Client: The target is a tail fiber assembly protein from Ralstonia pseudosolanacearum: MMTVEHLAYVLAQAYPTLARGRDYWVSHPVDSTTLEQIGPPWIPVWLPADPPKPTDDDIARLCSLHCEAATRHVLGTEMRAKRDALLAEADRLVLKAEDAEDPDQLTAARRYRKALRDLPQQAGFPDAVEWPAMPASLTV

The starting design is a 74-residue minibinder: DIIEYGYAPNSPFAFIMVNDKVALTLTFDKKGNLVDIKAYDENGKELSEKEKEELIKKYKLFVKEMIKLVKKKQ

Predicted structure:
């Protein structure tokens, strides 16, 4: 099922003079309990008179035209979100190593954190991400 | 009821919809902090403060999620 971020990217490519969150918004229906997406994204608000709001057929055509780029954009967003979660843990590991005054542990924790920070600069990002290994020394 | 929400990163405005009608609008400052909420009935008329508080309570989970989504794109 297409994500709202996929549709938003497609619209940004198709309408480079318009801005999401200024000229239009995208949304999708959600389950009231889980907050999971239960239907496709759509455009609830489109403020410009010109260009007019794209029709469903326009959206299908634009999504087809931008499919590969939008897919890579969404994958990159997901990889950055996963990386950010690991960075939060890596920051804790550095603080723990500093408190322990253990130079080897501190070096390992800092190296791990740096590799995570630099992850979007990998040649294979986002299609073929090489995830750094967490230092073996770590449980809370 | 069908719940939907619209947001954009770093936009000052987001909204929560119920059955394709805007029920809540959320206004954010430049740092992504929520600074105002407005509430509307099915006809687009702004609700009283008491009715707004009840609607915010009813949809508290979605309001919290919206705040996270607006900040996440920093």

Where do they meet?

Consultant: The site comprises the target's strand residues H28, P29 and V30 and its loop residues R20, G21, W25, V26, S27, S32, T33, L35, W42, P44 and V45. The binder faces it with two strands, nearby loops and a helix. All structures and binding changes here are computational predictions, not observations.

Client: Binder loop residue S11 rests on target G21 and hydrogen-bonds to its backbone. What does S11T do?

Consultant: It gives a poorer predicted binder, with no reliable pose. Threonine keeps the hydroxyl, but its extra methyl may be hard to fit so close to the target's backbone.

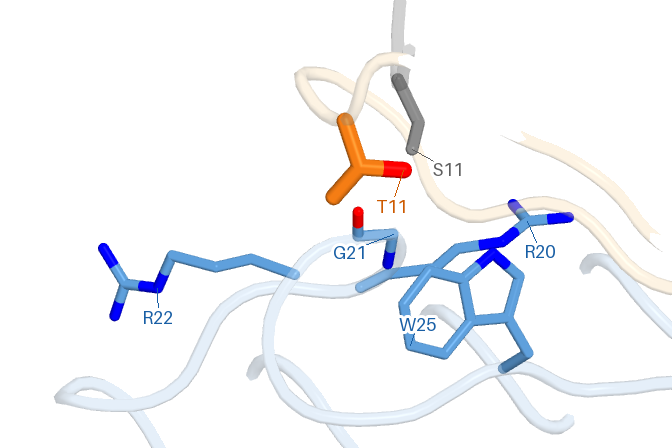
S11T near target G21 and W25, overlaid on the earlier pose, with the old side chain gray, the new one orange and target residues blue. These views use one predicted model apiece and draw its polar contacts as dashes; a bond that most other predictions lack is treated as absent in the text.

Client: What about Y7H with M17Y? The binder's Y7, in a loop, makes a backbone hydrogen bond to target R20, and its M17, on the second strand, packs against target W42 and P44.

Consultant: The modelled interface deteriorates, and the binder cannot be placed with confidence. A rigid tyrosine may fit less well than flexible methionine, but either edit could be responsible.

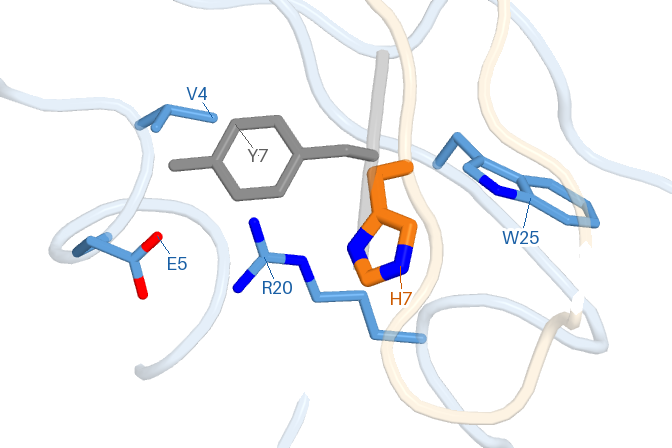
Y7H near target R20 and W25, overlaid on the earlier pose.

Client: On the binder's helix, L61 grazes target L35, while F62 lies against target V30, S32 and L35. How do L61I and F62Y fare together?

Consultant: They are predicted to weaken binding, and the pose becomes uncertain. The added hydroxyl might suit this largely nonpolar patch poorly, or branching at 61 might disturb the helix.

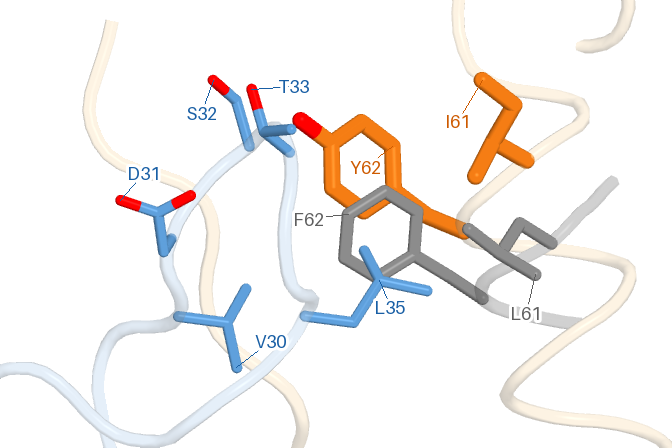
L61I and F62Y beside target V30, S32 and L35.

Client: E4, on the binder's first strand, contacts target H28, P29 and W42 and hydrogen-bonds to W42. What happens with E4S?

Consultant: The modelled interface improves greatly, and this becomes the running best. Serine touches just W42, and binder F15 loses target P44, but binder Y5 gains backbone hydrogen bonds with target S27 and H28. Removing a long, charged side chain probably lets the strand settle against the target.

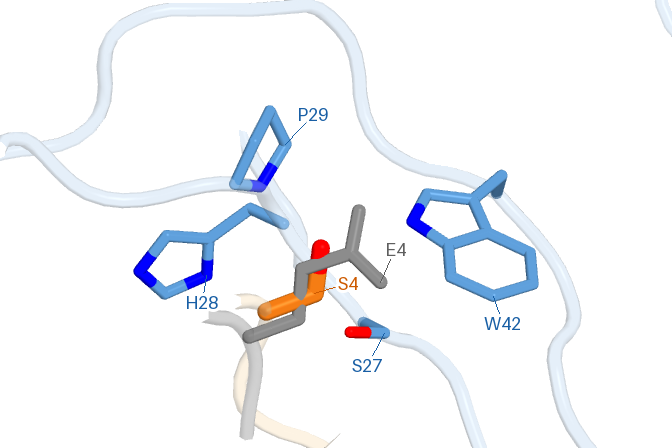
E4S among target S27, H28, P29 and W42.

Client: Binder loop residue A8 sits against target R20. What is the result of A8F?

Consultant: A much poorer predicted binder, lacking a dependable pose. Aromatic rings can stack on arginine, but this loop seems to have too little room for one.

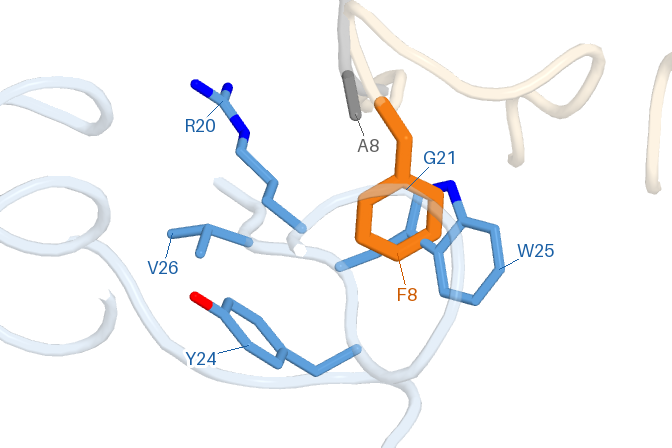
A8F near target R20 and W25, overlaid on the earlier pose.

Client: Take Y5R with F15I. The binder's Y5 has those backbone bonds and leans on target V30, while its F15, on the second strand, covers target W25 and V45.

Consultant: Predicted binding weakens sharply, and no trustworthy pose emerges. Both edits remove an aromatic ring from a hydrophobic surface, a plausible cost, though their shares cannot be separated.

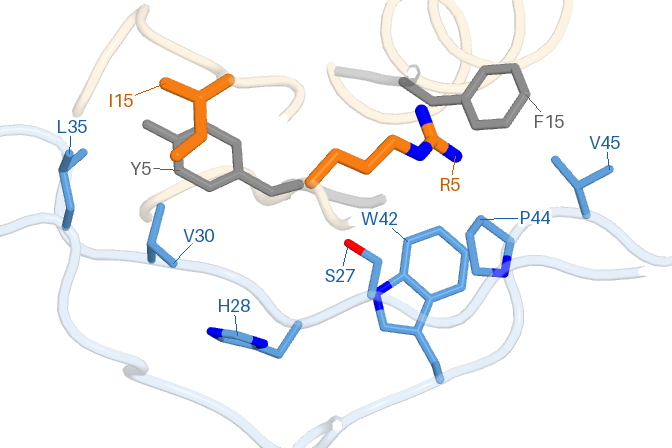
Y5R and F15I with target H28, V30, P44 and V45.

Client: K73, on the binder's helix, forms a salt bridge with target E5. How does K73E compare?

Consultant: Predicted binding is essentially unchanged, so the running best keeps K73. The glutamate makes no lasting target contact. The bridge probably contributes little, as is common for charge pairs exposed to water.

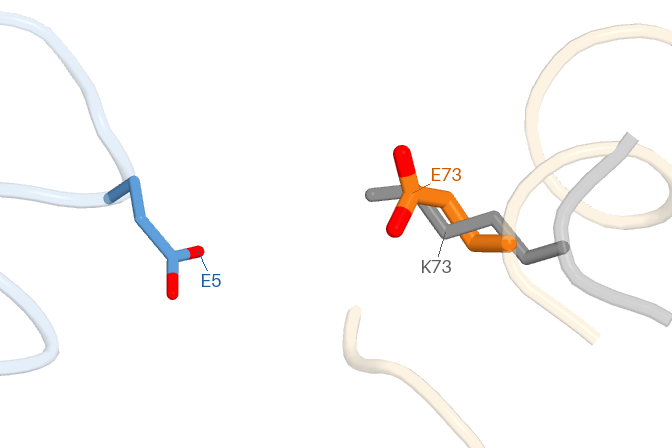
K73E and target E5.

Client: G6, on the binder's first strand, only brushes target W25, V26 and S27. What about G6A?

Consultant: This is a better predicted binder and the new running best. Alanine packs against target W25, although binder I3 and S4 lose their packing on target V30 and W42, respectively, and binder Y5 loses its backbone bond with target H28. The methyl probably fills a small gap and steadies the strand.

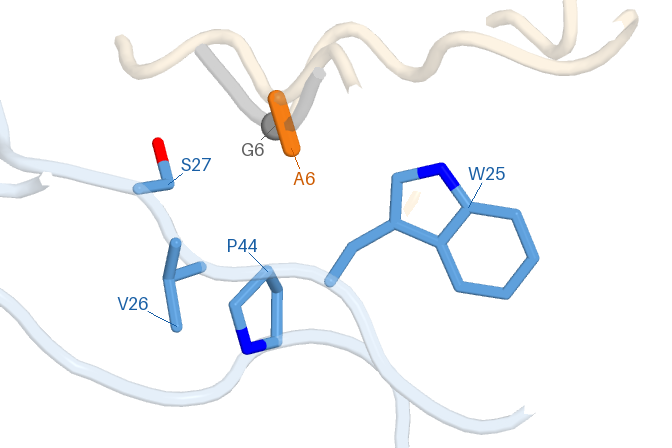
G6A beside target W25, V26 and S27.

Client: Binder S4 now lightly touches target S27, H28, P29 and W42, and binder A6 rests on target W25. What follows from S4M with A6R?

Consultant: The modelled interface deteriorates badly, leaving no convincing pose. Two long side chains likely crowd a strand that lies close to the target, though either alone might be enough.

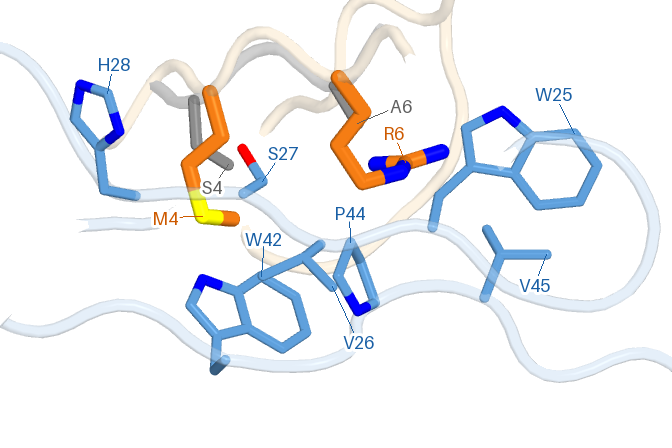
S4M and A6R near target W25, S27, H28 and W42.

Client: And S4T alone, from that same lightly touching serine?

Consultant: It is predicted to weaken binding. Threonine packs against target S27, H28 and W42 and hydrogen-bonds to W42. Binder I3 gains target V30 and S32, and binder A6 shifts from target W25 to P44. However, binder F13 loses its packing on W25, and binder Y7 its backbone bond to target R20. The branch seems to gain local contact by displacing the neighbouring region.

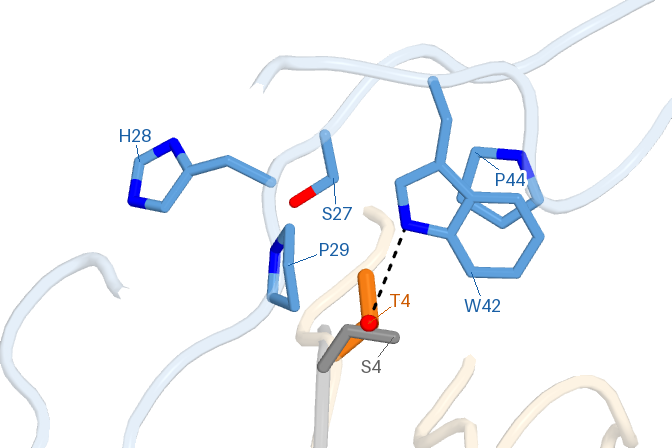
S4T among target S27, H28, P29 and W42.

Client: Binder M17 lies against target W42 and P44. What does M17Q do?

Consultant: The variant is a far poorer predicted binder. Glutamine keeps P44 but loses W42, which binder S4 now touches. Its length resembles methionine's, so the likely problem is a polar amide between nonpolar rings.

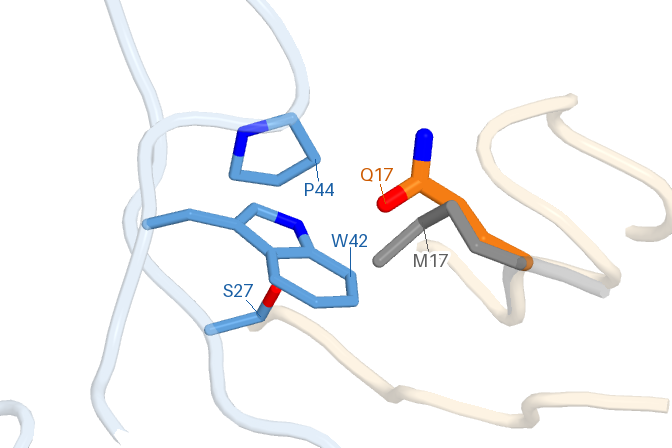
M17Q beside target W42 and P44.

Client: On the binder's helix, F62 contacts target V30, S32 and L35, and E65 contacts L35. How about F62I with E65F?

Consultant: Together they are predicted to strengthen binding, and both enter the running best. Each new residue packs against target L35. Binder I3 regains target V30, and binder Y5 packs against and hydrogen-bonds to target H28. Phenylalanine plausibly suits leucine better than glutamate does, and the smaller isoleucine may make room, but neither edit can be credited alone.

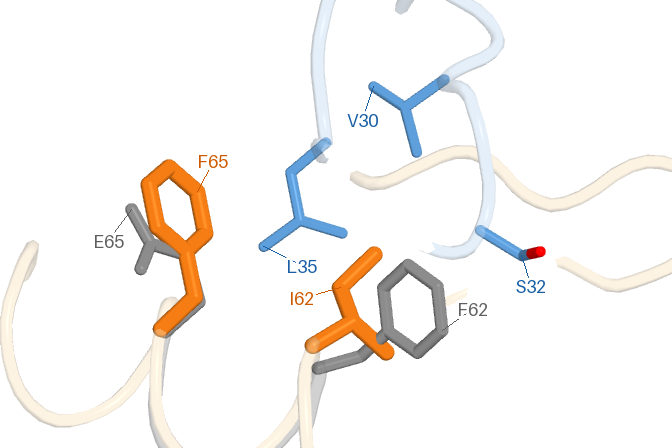
F62I and E65F with target V30, S32 and L35.

Client: With binder A6 on target W25 and binder F65 on target L35, what comes of A6G plus F65Q?

Consultant: The modelled interface deteriorates markedly. Glycine merely skims target W25, V26 and S27, while glutamine still reaches L35. Binder I62 gains target S32, but binder Y5 loses its hydrogen bond to target H28. The earlier G6A result suggests that the missing methyl matters, and the polar residue at 65 may add to the cost.

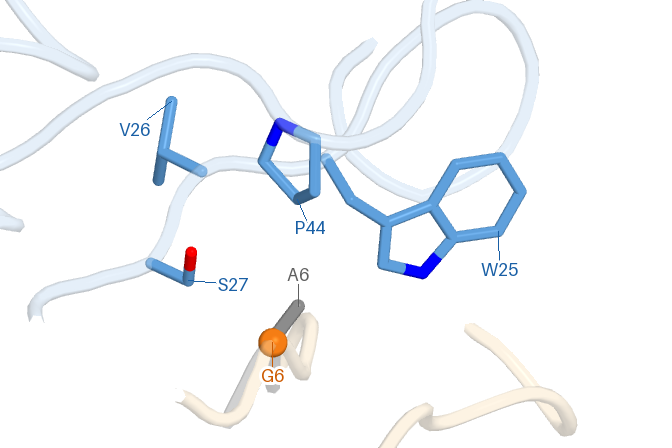
A6G beside target W25, V26 and S27.

Client: Consider D20G with E49D. The binder's D20, in a loop, touches target W42, and its E49, in the helix, has no consistent target contact.

Consultant: The modelled interface is about as good as before, and neither edit is kept. Glycine hardly reaches W42, D49 makes no stable contact, and binder S4 gains a hydrogen bond to target S27. Neither original side chain appears essential.

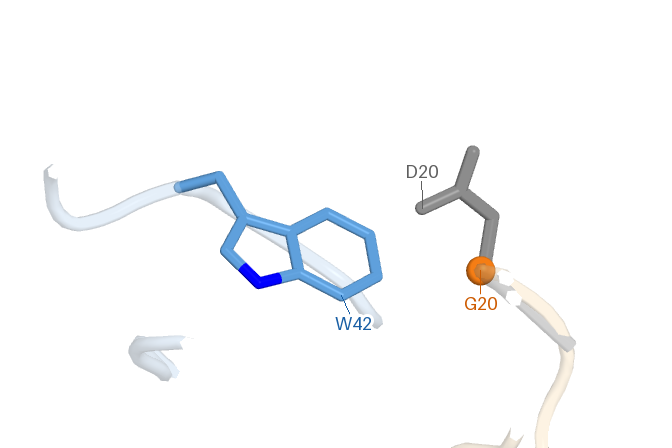
D20G next to target W42.

Client: What if that same aspartate against target W42 is changed alone, with D20S?

Consultant: Predicted binding holds about level, so D20 stays. Serine also rests on W42, which suggests that this contact does not need a negative charge.

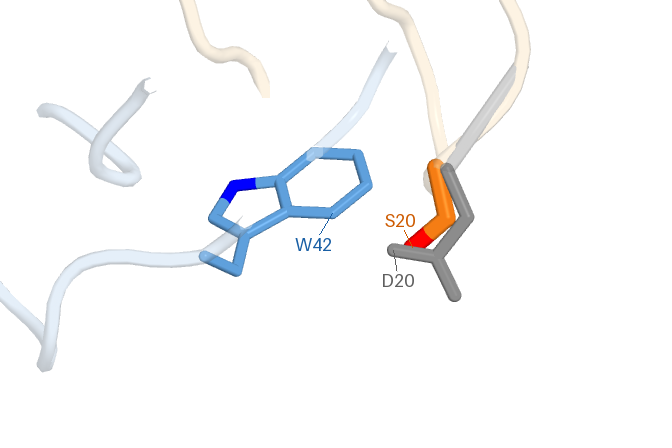
D20S next to target W42.

Client: Binder A6 and A8 contact target W25 and R20, respectively. How does A6S with A8V do?

Consultant: The pair is predicted to weaken binding substantially. Serine at 6 trades W25 packing for a hydrogen bond to target V26's backbone, and valine stays on R20. Binder S4 bonds to target S27 and binder F15 gains target P44. But binder P9 loses R20, and binder S11 loses both its packing and its bond with target G21. Valine may push the loop away, which would fit A8F, though the polar serine could also contribute.

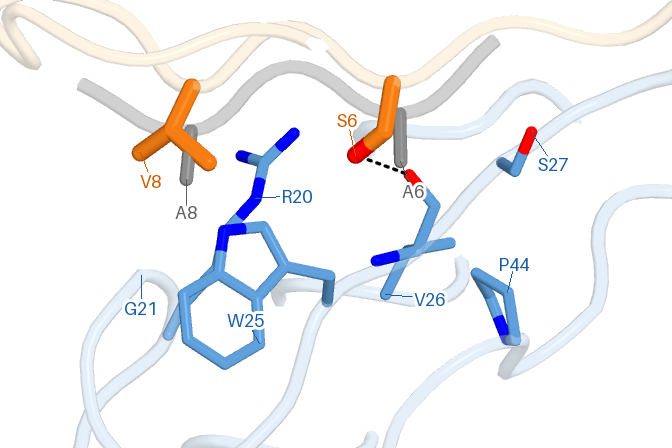
A6S and A8V with target R20, G21, W25 and V26.

Client: Binder loop residue I2 just grazes target P29, and binder F15 covers target W25 and V45. What about I2T with F15Y?

Consultant: There is no appreciable change in predicted binding, and the running best stands. Both new residues keep those contacts, though binder Y5 loses its hydrogen bond to target H28. Position 2 seems peripheral, and tyrosine preserves the ring at 15.

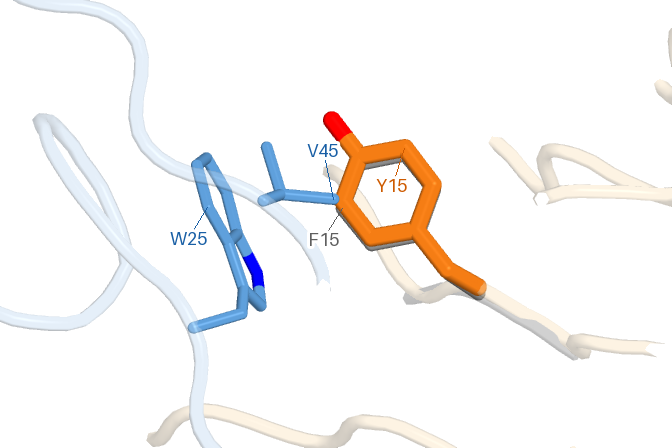
F15Y against target W25 and V45.

Client: In the running best, binder S4 rests on target P29. What does S4V do?

Consultant: It makes a much poorer predicted binder. Valine contacts target H28, P29 and W42, but binder Y5 loses its packing and hydrogen bond with H28, and binder F13 its packing on target W25. As with threonine, branching probably shifts the strand, and valine has no hydroxyl to compensate.

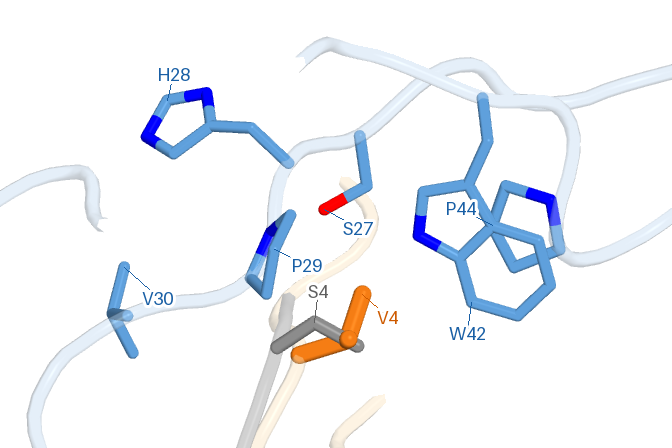
S4V among target S27, H28, P29 and W42.

Client: Which design comes out best overall?

Consultant: The one carrying E4S, G6A, F62I and E65F. It is a far better predicted binder than the start, with a confidently modelled interface.

Its sequence is: DIISYAYAPNSPFAFIMVNDKVALTLTFDKKGNLVDIKAYDENGKELSEKEKEELIKKYKLIVKFMIKLVKKKQ

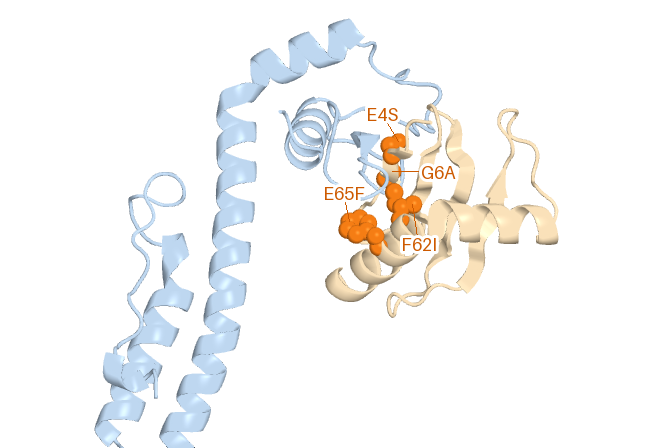
The whole final complex, with the target pale blue, the binder pale orange and side chains that differ from the start as orange spheres.

Client: So what does this target want from a binder?

Consultant: The predictions favor a close-fitting first strand, with binder I3 and Y5 making backbone bonds to target V30 and S27, and Y5's ring against target H28 and V30. Binder position 4 does best with small, unbranched serine, and position 6 with alanine against target W25. The binder's loop at target R20 and G21 favors compact A8 and S11.

Around these, the predictions favor nonpolar packing: binder F13 and a phenylalanine or tyrosine at 15 on target W25, binder M17 on target W42 and P44, and binder L61, I62 and F65 on target L35. The evidence for 15 and for those helix positions comes from paired edits. Binder positions 2, 20, 49 and 73 look tolerant.

The things to avoid in the binder are bulk or branching at 4, 8 and 11, and a polar amide or, possibly, a large ring at 17. Extra contacts at one residue are not worth disturbing the fit of its neighbours.